A protein surface that mixes acidic loops with exposed aromatic side chains and scattered basic residues makes competing demands on a binder. Nonpolar groups must cover the rings, while nearby charges need either a partner or continued access to water. The site considered here, on a nucleotidyltransferase domain-containing protein from Eubacteriales, is such a surface, and the binder is a 94-residue miniprotein with three helices. All structures and binding outcomes described here are computed predictions, and none comes from an experiment.

The target sequence is: MMEDFISALKAFSENNSFIESVILVGSYARGTNQEDSDLDIVVITPNKAEMVANQDFVQNFGKVLSKQTEYYGACTSVRVWYENGPEVEFGIAEPSWIERPLDRGTYKVLSDGYQIILDKKHYFENLTPEPSPSCR

The starting binder sequence is: GAEELRRKIRRLSRQIVRLKRQVRAVKARRRRSGGGESREALSRRIRRLLAQILRLIRQKQQYLQQRLRLLAQAFGGEGDEALSLVFAQRLRDD

The two are predicted to dock like this:
């Protein structure tokens, strides 16, 4: 289920030029996730406003039961409950979110642990903090 | 103050975990049910539980934001930085 979601997310992101990077964050990236943990994703896109305004992309990963948009300045979260899948939080951010020097919030997210799903623009190469090793 | 908000945030976090477990249990029951009214009743229960979770998440976010503003006032932070830190803290707590 989680592996299927990650594969679908990667394929979708590869086929959409406006998506520049996708990372896994939160407890799944740290390997401390429980069965009821959210799957936490950050999507880097120059088209944040459009992607937040038109959220049809979430339907590519399953039937949506409910969703909620939460605004955190440079990052906008789309929280989705799927009928037959995990709860997923899609953090949508522009490339400025990882612009150096990193703001304190970004640094905290990354230093807590992240894994690269896709990085077309090499934003995460030579970045401090470095990504965690892939989980099995 | 900031300590009282931390305790409220912890309490809300525990409530949210309990409700998420209920959603998972009801989803499992729905998968095993036949068709018709039983499945629809379970689907309505899931939607009600999600509404409760959403209300608690919103309240928790308000307390997190308020707590971070109090700490930022002590150390001179800005509103946009407070929101960025709220985002990061939520990911750590999950």

In the starting model, binder helix 1 presents basic side chains to target Glu35, Asp36, Asp38, Glu83 and Glu87. Helix 2 lies across the target's strands around Trp81, and helix 3 runs from target Tyr72 to the helix bearing Arg104, Lys108 and Val109. Each variant is compared with the reference, the best design up to that point, which is initially the starting binder.

Variant 1, R58I + E81H, scores level with the reference and is not retained. In helix 2, binder Arg58 hydrogen bonds to target Gln68, which isoleucine only grazes. In helix 3, binder Glu81 forms a salt bridge with target Arg104, whereas histidine hydrogen bonds to target Asp103. Either the original polar contacts contribute little or the new one offsets their loss.

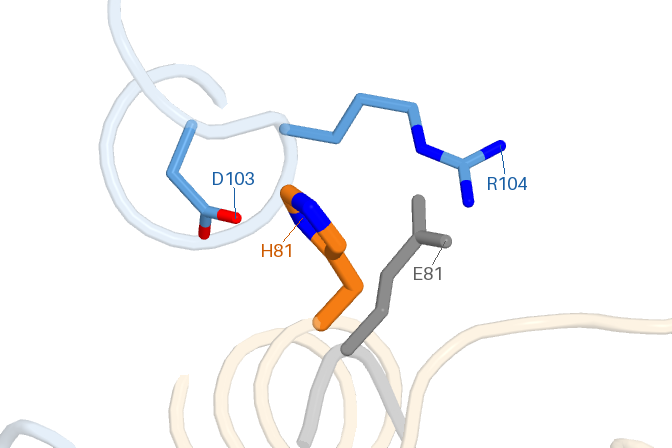
The E81H edit beside target Asp103 and Arg104, with the old side chain in gray, the new one in orange and target residues in blue. Dashes in these pictures mark polar contacts in a single prediction; the text counts only contacts that most of the models share.

Variant 2, L83F, brings no appreciable predicted change. Binder Leu83 in helix 3 rests against target Tyr72, and the larger phenylalanine reaches target Gly73 as well. Small contacts come and go elsewhere, but the added aromatic surface yields no net advantage, so leucine stays.

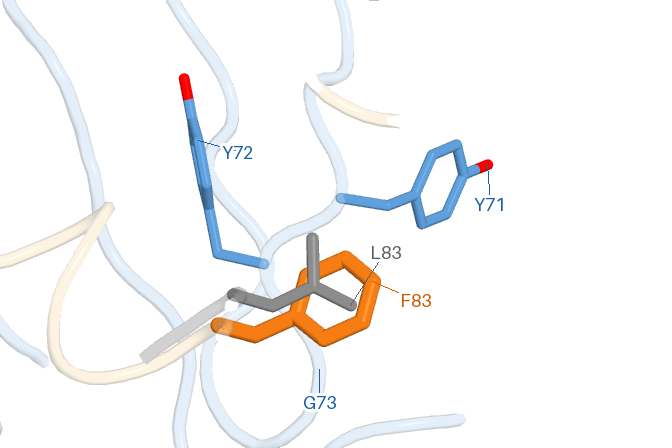
The L83F edit with target Tyr71, Tyr72 and Gly73.

With L83V + D94L, variant 3 also ties with the reference, which stands. Valine preserves the contact with target Tyr72. The binder's terminal Asp94 lies close to the like charges of target Asp38 and Asp40, while leucine there finds no stable partner. Any relief of repulsion may be offset by lost contacts, including the hydrogen bond from the backbone of binder Arg92 to target Arg30.

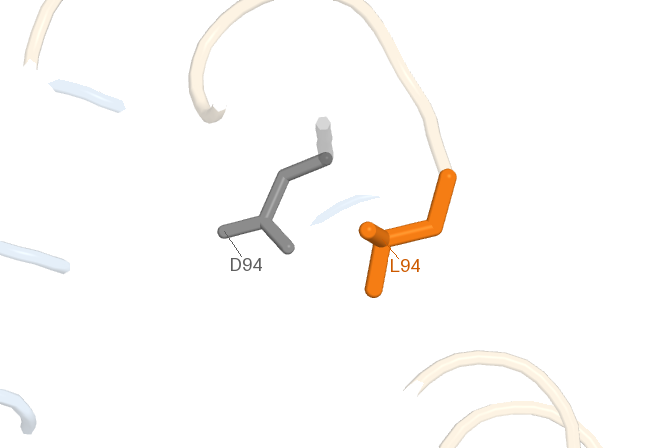
The D94L edit, with the old binder superimposed on the new pose and no target residue near enough to draw.

Variant 4, L83Q + F87W, is predicted to be neutral and is set aside. Binder Gln83 still lies against target Tyr72 and adds a hydrogen bond to the backbone of Gly73. Binder Phe87, in helix 3, sits among target Tyr72, Cys75 and Val109, and tryptophan extends to Val42 and Trp97. This largely nonpolar pocket appears to accommodate a bigger ring without evident reward.

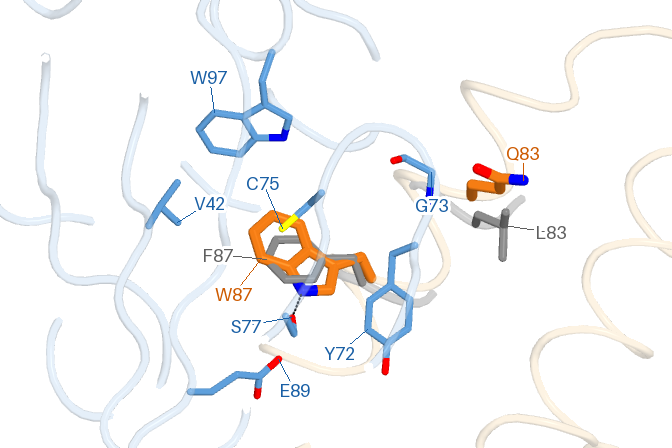
L83Q + F87W among target Val42, Tyr72, Gly73, Cys75 and Trp97.

Variant 5 carries I53Y + L83A and shows neither a predicted gain nor a loss. At binder position 53 in helix 2, tyrosine keeps the isoleucine's contact with target Trp81 and hydrogen bonds to target Glu87. However, binder Lys20 loses its salt bridge to that glutamate, so one partner may simply replace another. Even alanine at position 83 still touches target Tyr72. Neither edit is kept.

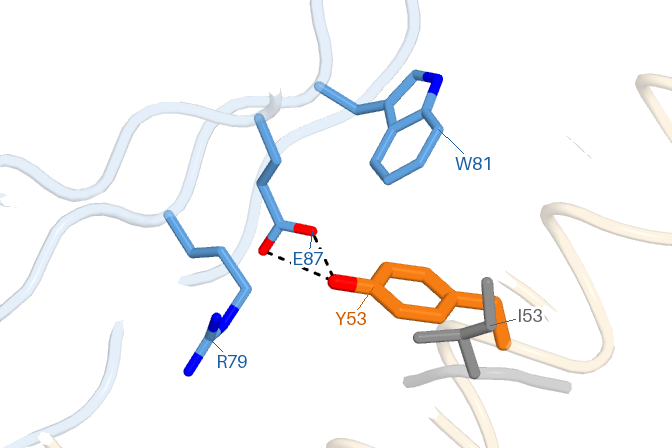
The I53Y edit near target Arg79, Trp81 and Glu87.

In variant 6, V86A leaves the prediction essentially unchanged and is not adopted. Both valine and alanine at this helix 3 position contact target Tyr72, which suggests that the branched side chain adds little to the packing around that ring.

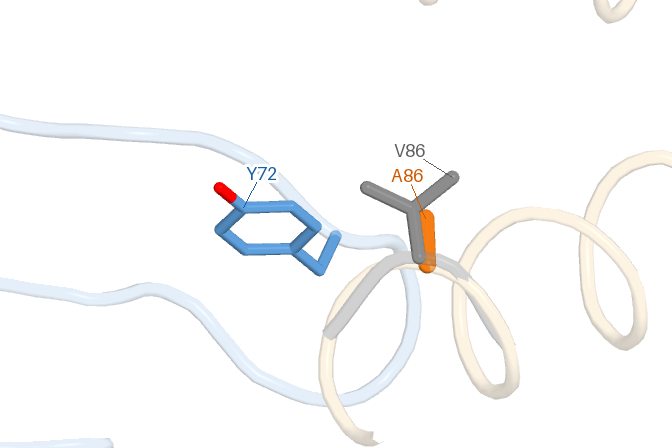
The V86A edit next to target Tyr72.

Variant 7, D94N, scores about the same as the reference, which remains in place. The neutral amide removes a negative charge near target Asp38 and Asp40 and hydrogen bonds to Asp38. Although this looks favorable, a chain end is often mobile and well solvated, which may make the original repulsion inexpensive.

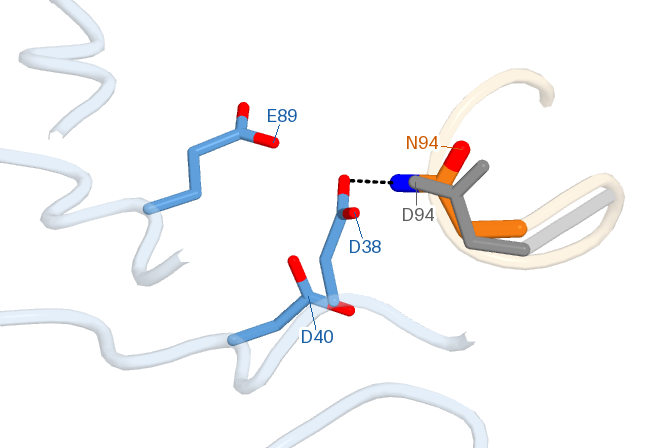
The D94N edit with target Asp38, Asp40 and Glu89.

For variant 8, R21Y + R30K, the predicted result is again a tie, and neither edit is carried forward. In helix 1, binder Arg21 gives up a salt bridge with target Asp36 for a tyrosine that scarcely reaches Glu35. Lysine at binder position 30 maintains the arginine's salt bridge to target Glu83, though not its packing. The pairing with Asp36 thus seems dispensable in this setting.

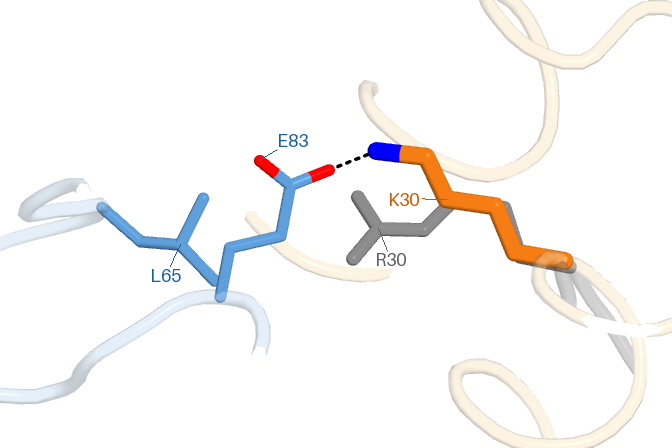
The R30K edit beside target Leu65 and Glu83.

Variant 9, I57R, gives a predicted gain and becomes the reference. Binder Ile57 in helix 2 lies against target Arg79 and Trp81. Arginine relinquishes the tryptophan but reaches target Asp38 and Glu87, forming salt bridges that plausibly outweigh its proximity to the positive Arg79. Neighboring contacts adjust too: binder Lys20 releases target Glu87, binder Val23 meets target Trp81, and binder Leu50 leaves target Leu65.

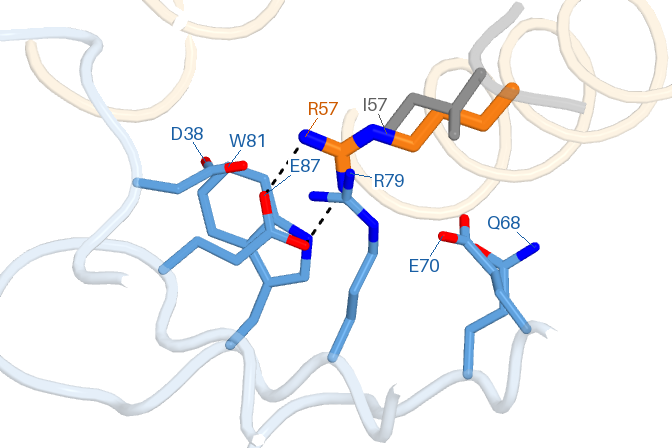
The I57R edit among target Asp38, Arg79, Trp81 and Glu87.

Variant 10 adds L50Y + G79T and scores above the reference, so both edits are carried forward along with Arg57. In helix 2, binder Leu50 touches target Trp81, whereas tyrosine lies against Leu65 and hydrogen bonds to Glu83. A ring tipped with a hydroxyl suits this boundary between nonpolar and acidic surface. Binder loop position 79 has no lasting target contact as glycine or threonine, making the tyrosine the likelier cause, although the edits are not tested separately.

The surrounding interface also changes. On helix 1, binder Arg10 gains a salt bridge with target Asp36, and binder Val17 settles against target Glu35 and Asp36. In this new reference, binder Arg57 hydrogen bonds to target Ser66 and contacts Trp81 instead of making its earlier salt bridges.

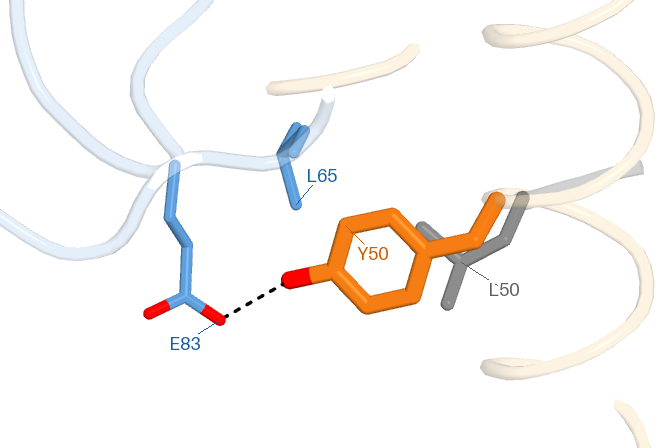
The L50Y edit near target Leu65 and Glu83, with the old binder superimposed on the new pose.

Variant 11, F87R + D94N, incurs a predicted loss and is discarded. Binder Phe87 now contacts target Val42, Tyr72, Cys75 and Val109. Arginine hydrogen bonds to target Ser77 and pairs with Glu89, but loses the valines. Binder Asn94 keeps the aspartate's bond to the backbone of target Asp38 and exchanges one with target Arg30 for one with Asp40. Since D94N alone is neutral in the earlier background, the cost probably lies in putting a charge into the nonpolar pocket.

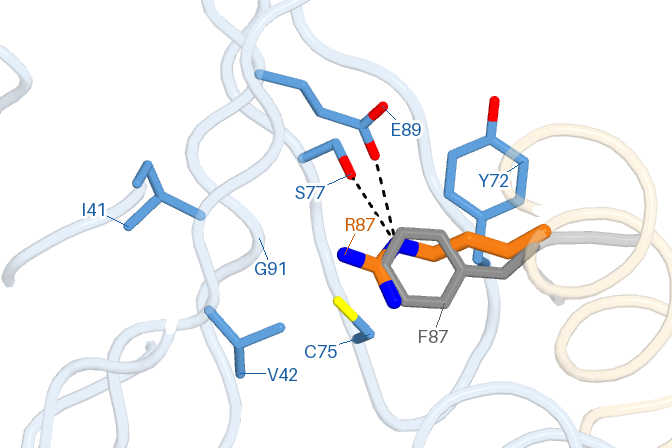
The F87R edit with target Val42, Tyr72, Cys75, Ser77 and Glu89.

Variant 12, L83Q + L85R, falls far below the reference. Binder Gln83 makes the same contacts as in variant 4, where it is tolerated. Binder Leu85 in helix 3 lies along target Arg104 and Lys108, whose long side chains offer nonpolar surface despite their charged tips. Arginine forfeits this packing and brings a positive charge close to Arg104, the more likely source of the loss. The binder also moves, and its Arg10 and Val17 lose their contacts with the target's acidic loop.

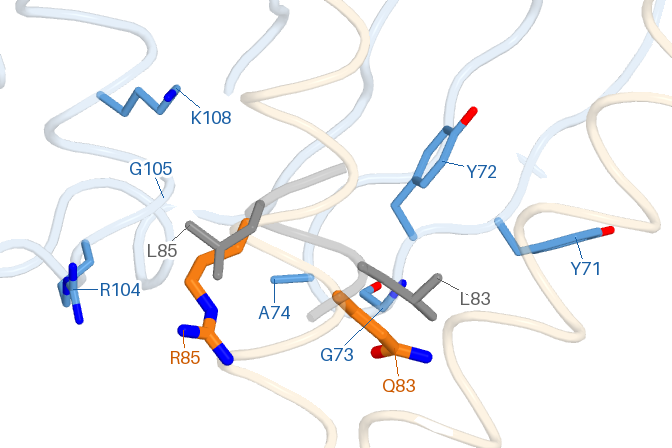
L83Q + L85R beside target Tyr72, Gly73, Arg104 and Lys108.

In variant 13, R57F + F87N produces a large predicted loss. Binder Phe57 lacks the arginine's hydrogen bond to target Ser66 and rests on Gln68, Arg79 and Trp81. Binder Asn87 retains target Tyr72 and Cys75 but not Val42 or Val109. The binder is displaced, again at the expense of its Arg10 and Val17 contacts. A small polar residue probably fills the pocket poorly, though either edit could contribute.

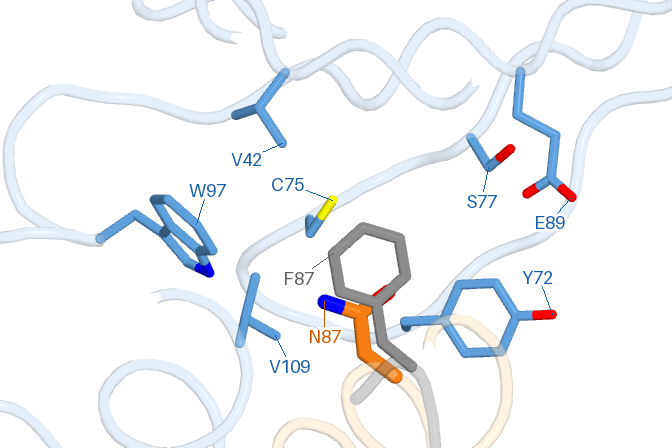
The F87N edit among target Val42, Tyr72, Cys75 and Val109.

Variant 14, R21P + F87Y, likewise scores far below the reference. Binder Arg21, here paired with target Glu35, becomes a proline that makes no persistent contact and may distort helix 1. Binder Tyr87 keeps most of the phenylalanine's contacts but loses target Val42, and its hydroxyl may be costly to bury. The binder repositions and sheds the same Arg10 and Val17 contacts. The effects of proline and tyrosine cannot be separated.

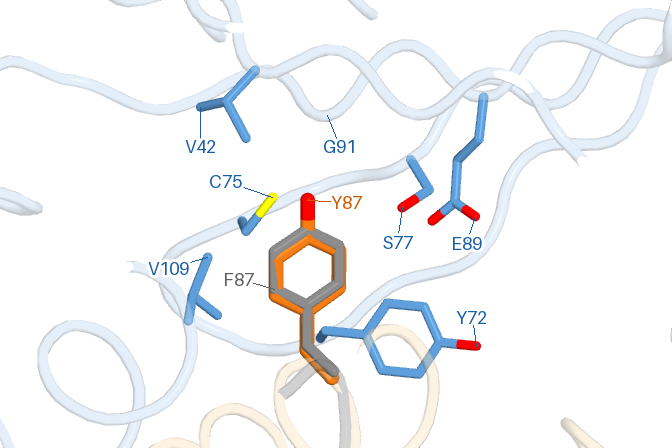
The F87Y edit with target Val42, Tyr72, Cys75, Glu89 and Val109.

Variant 15 makes the single edit Q61V, and the predicted loss is large, leaving variant 10 as the reference. Binder Gln61 in helix 2 lies against target Gln68, while the shorter valine has no consistent partner. Valine is also less favorable in a helix. The distant Arg10 and Val17 contacts of the binder disappear once more as its Lys20 engages target Asp36 and Asp38, suggesting that position 61 influences how the whole bundle sits.

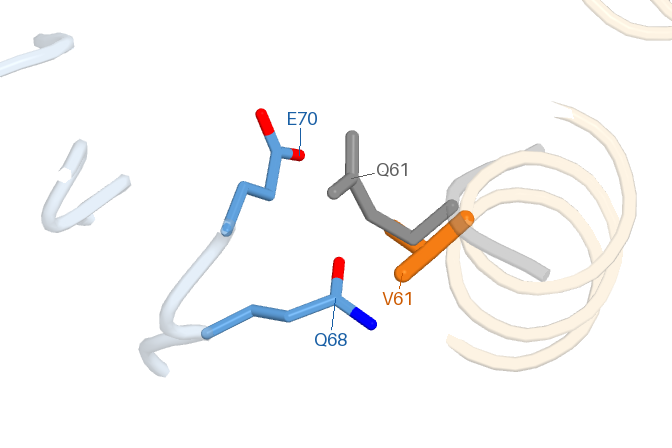
The Q61V edit near target Gln68 and Glu70, with the old binder superimposed on the new pose.

Variant 16, R57I + L68H, delivers a large predicted gain and becomes the reference. Restoring binder Ile57 removes the hydrogen bond to target Ser66 while keeping contact with Trp81. Further along helix 2, His68 preserves the leucine's packing against target Tyr72 and adds a hydrogen bond to the backbone of Tyr71. Binder Gln61 takes over target Ser66, and binder Leu54 meets target Leu65. Arginine's earlier advantage may have lapsed with its salt bridges, and histidine may anchor this end of the helix, but neither edit can be credited alone.

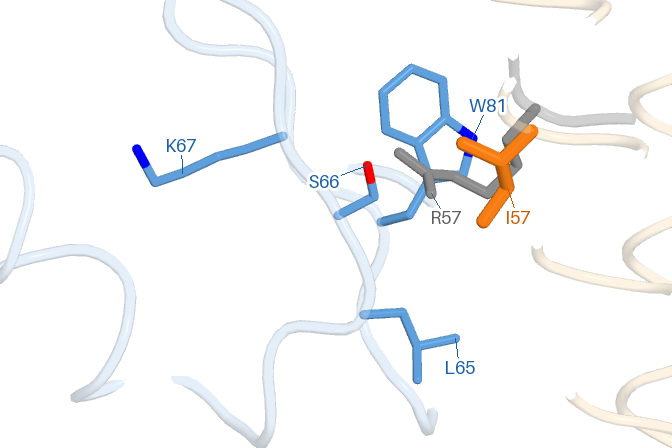
The R57I edit beside target Leu65, Ser66, Lys67 and Trp81.

Variant 16 is the best design overall and scores far above the starting binder in the predictions, differing from it by L50Y + L68H + G79T.

Its sequence is: GAEELRRKIRRLSRQIVRLKRQVRAVKARRRRSGGGESREALSRRIRRLYAQILRLIRQKQQYLQQRHRLLAQAFGGETDEALSLVFAQRLRDD

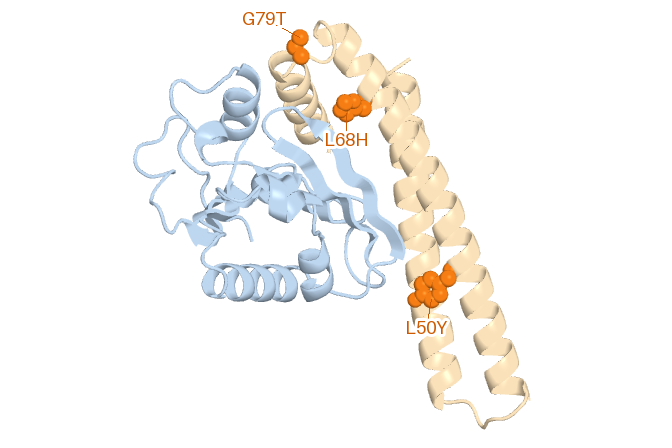
The whole final complex, with the target in pale blue, the binder in pale orange and the side chains that differ from the start as orange spheres.

The final interface is modelled with confidence, and the predictions favor a binder that engages the target with all three helices. On helix 3, they favor a large nonpolar aromatic at position 87, phenylalanine or possibly tryptophan, for the pocket formed by target Val42, Tyr72, Cys75 and Val109. Binder Leu85 and Leu91 extend this packing, while binder Arg90 and Arg92 pair with target Glu89 and Asp112. On helix 2, the preferred combination joins packing with hydrogen bonding: Tyr50 at target Leu65 and Glu83, Ile57 at target Trp81, Gln61 at target Ser66 and Gln68, and His68 at target Tyr71 and Tyr72. Arginine at 57 appears useful when it reaches target Asp38 and Glu87, a role that binder Lys60 fills in the final model. On helix 1, Arg10, Val17 and Arg21 supply positive charge and nonpolar cover for target Glu35 and Asp36.

Binder positions 83, 86 and 94 appear permissive, and additional contacts there bring no predicted benefit. The predictions argue against valine at 61 and, less directly because the edits are paired, against a charged or small polar residue at 87, a positive charge at 85 facing target Arg104, and proline within helix 1.